Substitutions in a minibinder against ribosomal protein eS1

The target was small ribosomal subunit protein eS1 from Candidatus Micrarchaeota.

Target sequence: MAGKKKTKVVDKWKLKKWYSVTAPALFENRELCEILSSDEKNLINRIIKRSLAELGIGMASQLSMFTYLNFRIIDVKGTTASTALIGHEISPSYLKTFARRGKSLIHEVLDVKTKDGVEVRVKLIVITDSKVSENTKRNIRAAVKEETRKIAETMKFDEFMGELIYGKFSSKLFNRLKQITKIKRVEVRKSEKKEVFA

Starting binder sequence: SEDDMTEDEREKADAKIEKEALAASEKYVKENPGKKYSKEAREIMSKELKKIAKKYLGKDFEDLSEEEKFLFYGLLFKFALLVVENQ

All structures and effects on binding described here are computed predictions, plausible perhaps, but never measured.

The first mutant combined Y37E and F70Y and was predicted to bind more weakly than the starting design. Binder loop residue Y37 had rested against target L26 and E28; glutamate gave up that packing and put a negative charge beside E28. In binder helix 3, Y70 kept the contacts of phenylalanine and added a hydrogen bond to the backbone of target S64. Y37E therefore seemed the likelier liability, although neither substitution was tested alone. Both were dropped.

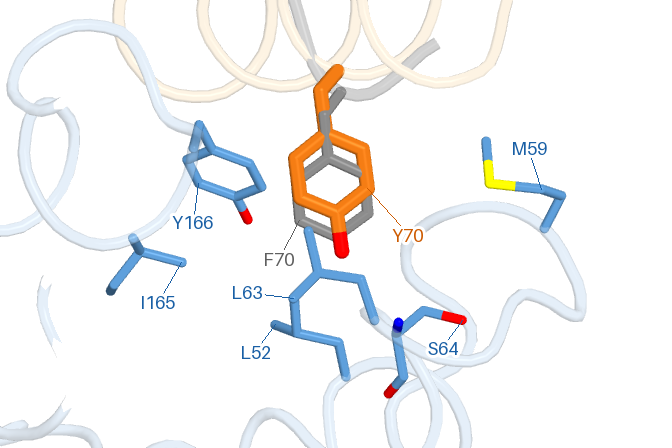
F70Y, with the old side chain in gray, the new one in orange, and target residues including L52, L63, S64 and Y166 in blue. Dashes in these pictures mark polar contacts in a single prediction; the text goes by what most predictions agree on, which may be fewer bonds.

E7M with F77V was strongly disfavored by the calculation. E7, in binder helix 1, had only grazed target K178, whereas F77, in helix 3, had lain against target F27, G162 and Y166. The mutant could not be placed reliably on the target, possibly because valine was too short to replace the ring.

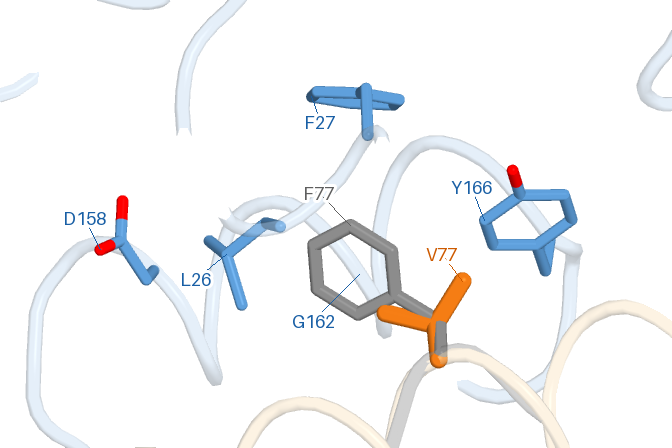
F77V overlaid on the earlier pose, near target F27, G162 and Y166.

E66Y left predicted binding about the same and was not kept. This helix 3 position still packed against target S61 but lost its hydrogen bond to it, suggesting that the bond was dispensable.

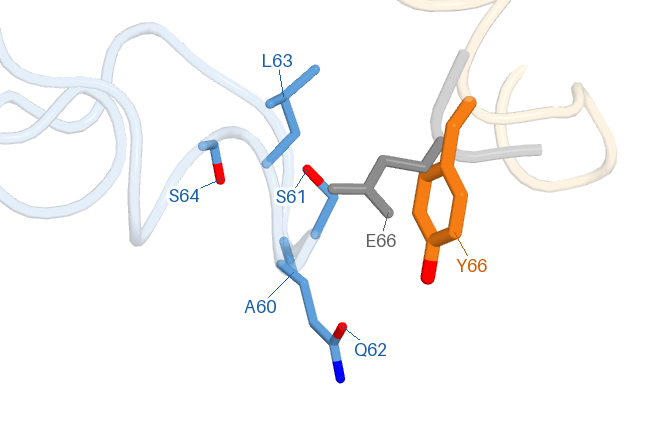
E66Y beside target S61, Q62 and L63.

Together, D14L, F77G and L81Y were predicted to impair binding severely. Binder D14, in helix 1, had scarcely reached target K168, while L81, in helix 3, had packed against target L26, D158 and E159. No dependable pose emerged. Glycine removed the ring at binder position 77 and may have loosened the helix, but the three effects could not be separated.

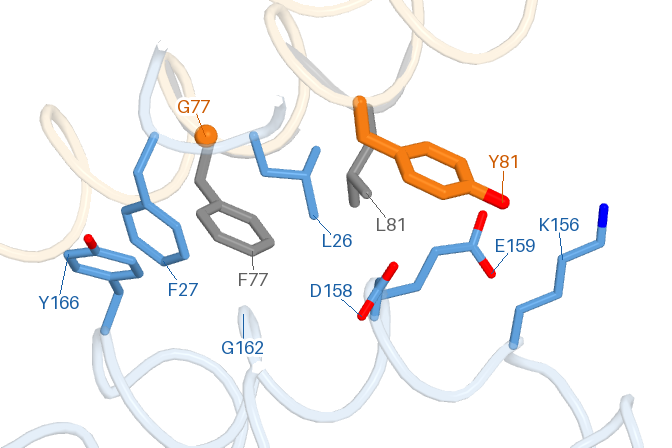
F77G and L81Y overlaid on the earlier pose, with target L26, F27, D158, E159 and Y166.

S38T was favored by the calculation and gave the best design so far. Serine and threonine at this binder loop position both made only glancing contact with target E28, so the contacts did not explain the gain.

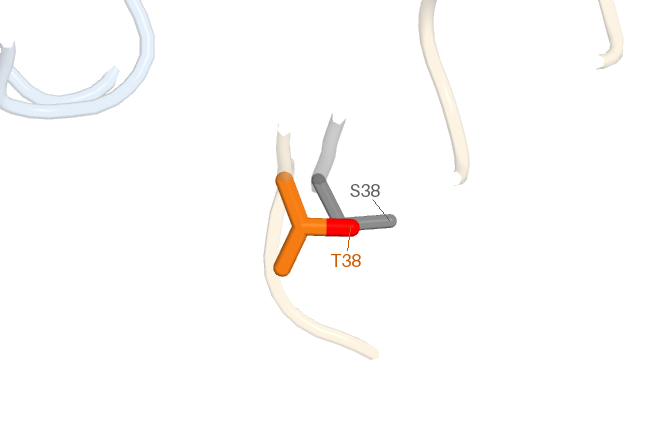
S38T, with no target residue near enough to be drawn.

Adding E66I, F70I and F77Q to that design was expected to give a much weaker binder. These helix 3 residues had formed a continuous strip: E66 hydrogen-bonded to target S61 and the L63 backbone, F70 met target L52, M59, L63 and Y166, and F77 met target F27, G162 and Y166. The mutant had no trustworthy pose, perhaps because two rings were lost from a largely nonpolar surface.

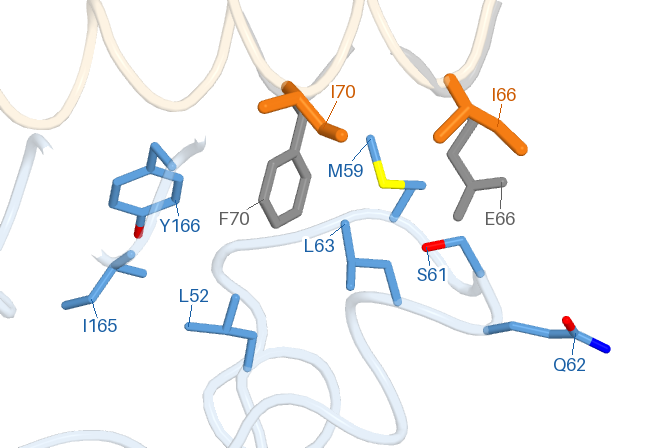
E66I and F70I overlaid on the earlier pose, near target L52, M59, S61, L63 and Y166.

T38N made no appreciable difference to predicted binding. Asparagine, like threonine, merely brushed target E28. Elsewhere, packing against target L26, I57 and M59 thinned without evident cost. The binder kept T38.

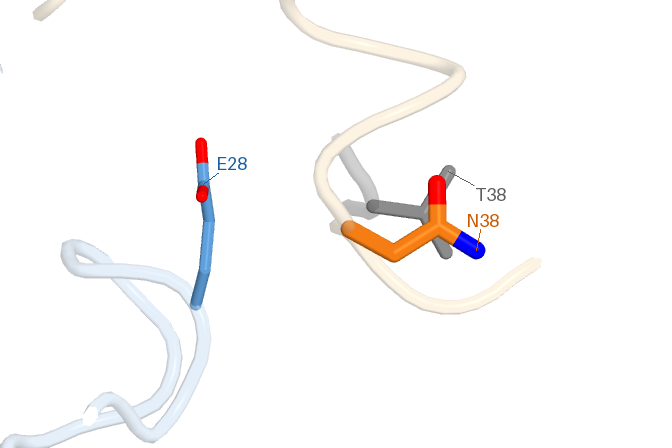
T38N near target E28.

The pair R42Y and F70M was predicted to improve binding, and both were carried forward. In binder helix 2, R42 had formed a salt bridge with target E28 but also lay near the positive charge of target R30. Tyrosine still packed against E28 and hydrogen-bonded to R30, while binder Y37 gained a hydrogen bond to E28. Binder M70 retained target L52 and Y166 but lost M59 and L63. Relief of charge repulsion may have helped, though neither substitution could be credited alone.

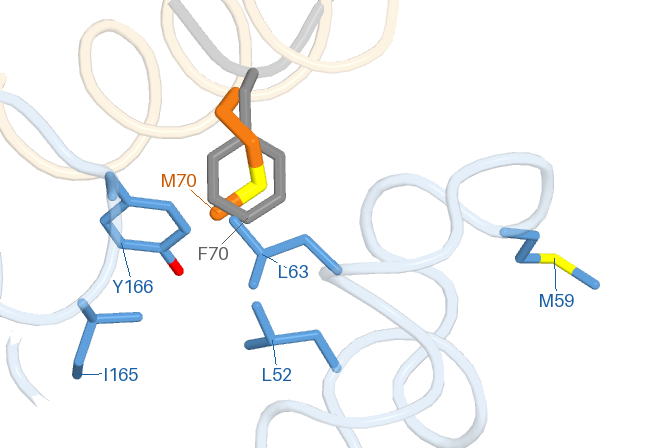
F70M among target L52, M59, L63 and Y166.

The calculation disfavored Y42D relative to the best design so far. Aspartate lost the hydrogen bond to target R30 and brought a negative charge close to target E28, which probably repelled it. Binder Y37 also lost its hydrogen bond to E28. Tyrosine stayed at position 42.

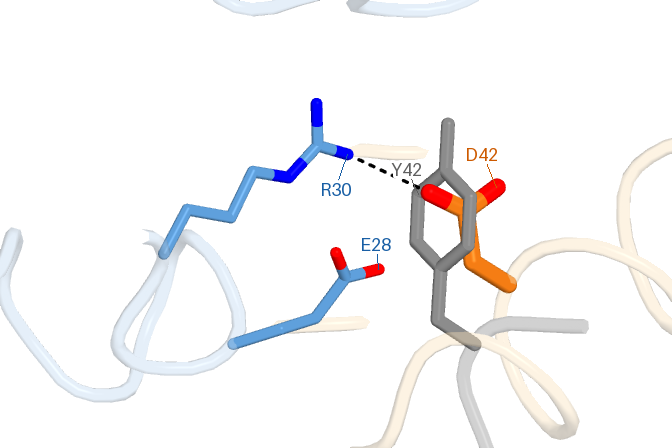
Y42D beside target E28 and R30.

A mutant carrying Y42E and L81K was expected to be a far weaker binder. Its placement was too uncertain to assign new contacts. Glutamate may have repelled target E28, where tyrosine had packed, and lysine may have been a poor replacement for leucine against target L26, despite the acidic D158 and E159 nearby.

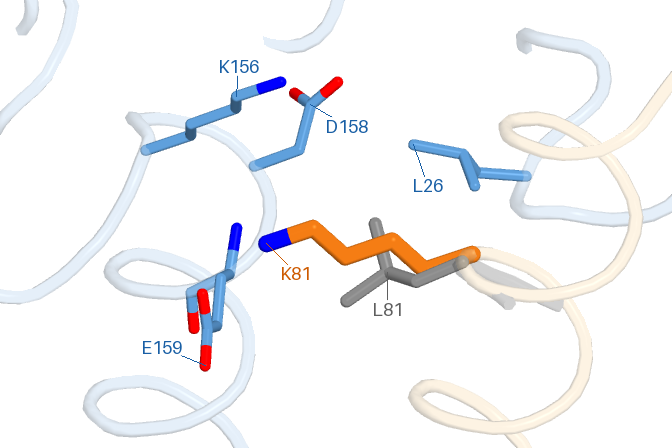
L81K overlaid on the earlier pose, with target L26, K156, D158 and E159.

Y42R, E68G and F77W were together predicted to improve binding, and this mutant became the best design so far. Binder W77 kept packing against target L26, F27, G162 and Y166, reached further to target L69, L85, M161 and I165, and hydrogen-bonded to the backbone of target D158. Binder R42 regained its salt bridge with target E28 and its proximity to R30, while position 68 made no lasting contact before or after. The salt bridge to target K168 passed from binder E18 to D14. Tryptophan, with a larger ring and an NH donor, plausibly suited this hydrophobic pocket better, but its effect was not isolated.

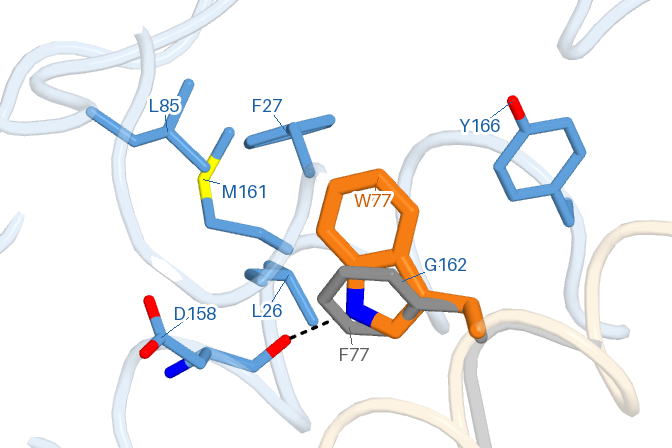
F77W among target L26, F27, L85, D158, M161 and Y166.

With D14N, predicted binding was essentially unchanged. Asparagine lost the salt bridge to target K168, but binder E18 took it up again, which may have compensated. D14 was retained.

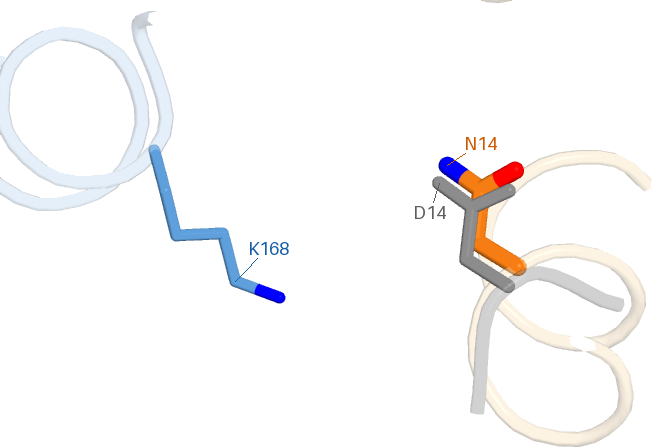
D14N near target K168.

The combination of K69L, W77Y and Q87F was neither favored nor disfavored by the calculation and was not adopted. Binder Y77 no longer reached target L69, L85, M161 or I165, yet kept the hydrogen bond to the D158 backbone. Binder position 69 lost its packing against target M59, and the terminal residue 87 lost a marginal contact with target A25. The preserved hydrogen bond, or new salt bridges from binder E7 and K78 to target K178 and E163 respectively, may have offset the smaller ring.

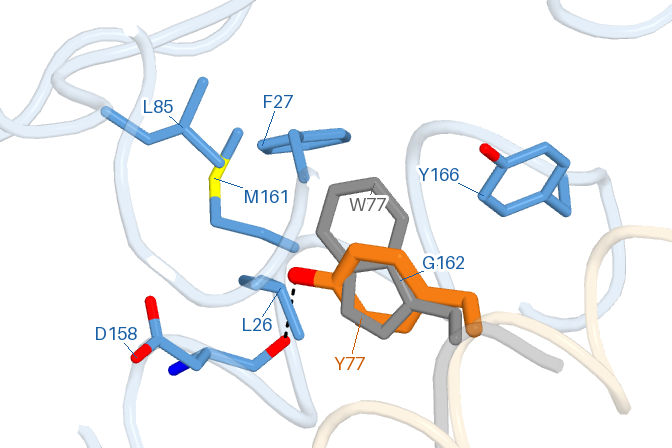
W77Y among target L26, F27, L85, D158, M161 and Y166.

E66T was expected to bind about as well as the best design so far, which stayed in place. Threonine gave up the packing against target M59 and S61 and the hydrogen bond to S61, again suggesting that this position contributed little.

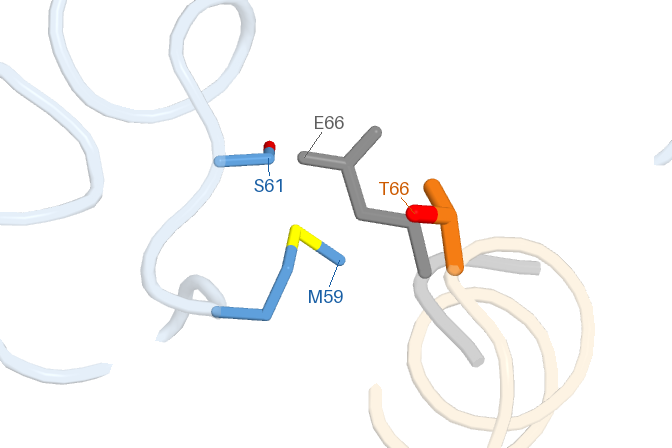
E66T beside target M59 and S61.

Introducing K39R, R42D and M70K was predicted to impair binding. In binder helix 2, position 39 went from skimming target E28 to holding a positive charge near target R30, and D42 replaced the salt bridge to E28 with a like-charge pairing. Binder K70 still packed against target Y166. Repulsion was a reasonable explanation, consistent with Y42D, although a cost from the lysine could not be excluded.

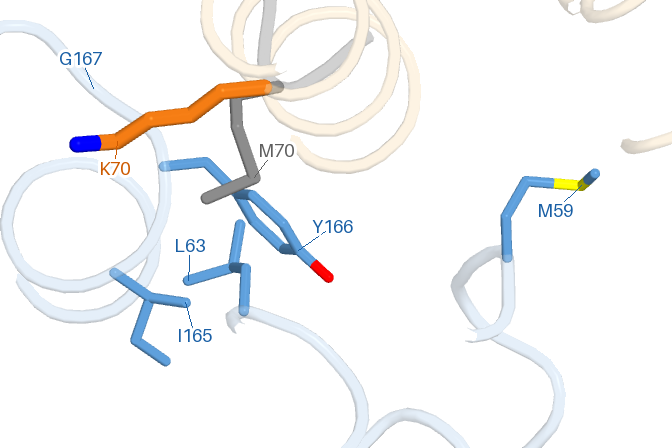
M70K near target M59, L63, I165 and Y166.

M70F with W77F restored two starting residues and was expected to give a weaker binder. Binder F70 added contacts with target M59 and L63, but F77 touched only target F27, G162 and Y166, losing both the wider packing and the backbone hydrogen bond. The losses at position 77 seemed the more likely cause.

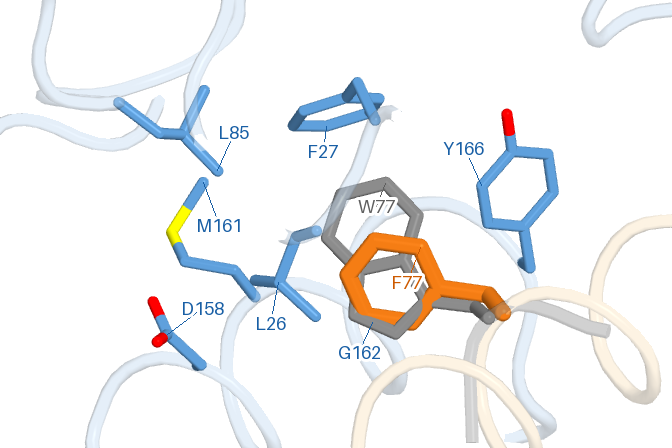
W77F among target L26, F27, L85, D158, M161 and Y166.

The best design overall carried S38T, E68G, F70M and F77W. It was predicted to bind far better than the starting design, and its interface was modelled with confidence.

Final binder sequence: SEDDMTEDEREKADAKIEKEALAASEKYVKENPGKKYTKEAREIMSKELKKIAKKYLGKDFEDLSEEGKMLFYGLLWKFALLVVENQ

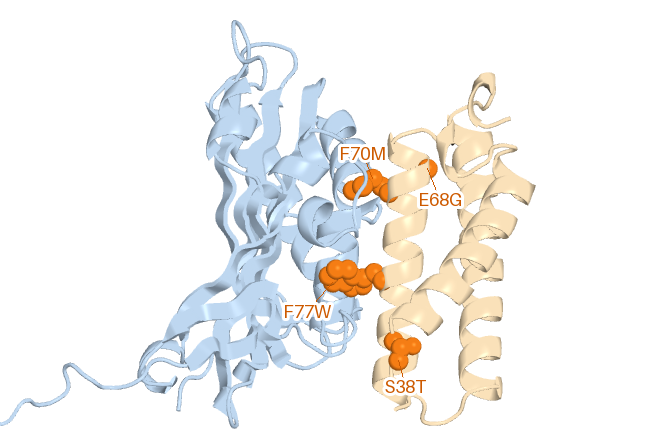
The final complex, with the target in pale blue, the binder in pale orange, and side chains that differ from the start as orange spheres.

The predictions favored an interface carried by binder helix 3, centered on an aromatic residue at position 77 that could also donate a hydrogen bond to the backbone of target D158. Tryptophan reached furthest into the pocket, and a mutant containing tyrosine did comparably well. Every mutant with valine, glycine or glutamine there was strongly disfavored, though each carried other substitutions. Around this center, the favored design set M70 against target Y166, Y73 against target I57, G58 and Y166, and L81 against target L26, D158 and E159. Leucine remained the safest choice at 81, while binder positions 14 and 66 tolerated the single substitutions tried.

Near target E28 and R30, the predictions favored binder Y37, threonine or asparagine at 38, and arginine or tyrosine at 42. They argued against acidic side chains at binder positions 37 and 42, close to target E28, and against giving up the aromatic ring at 77.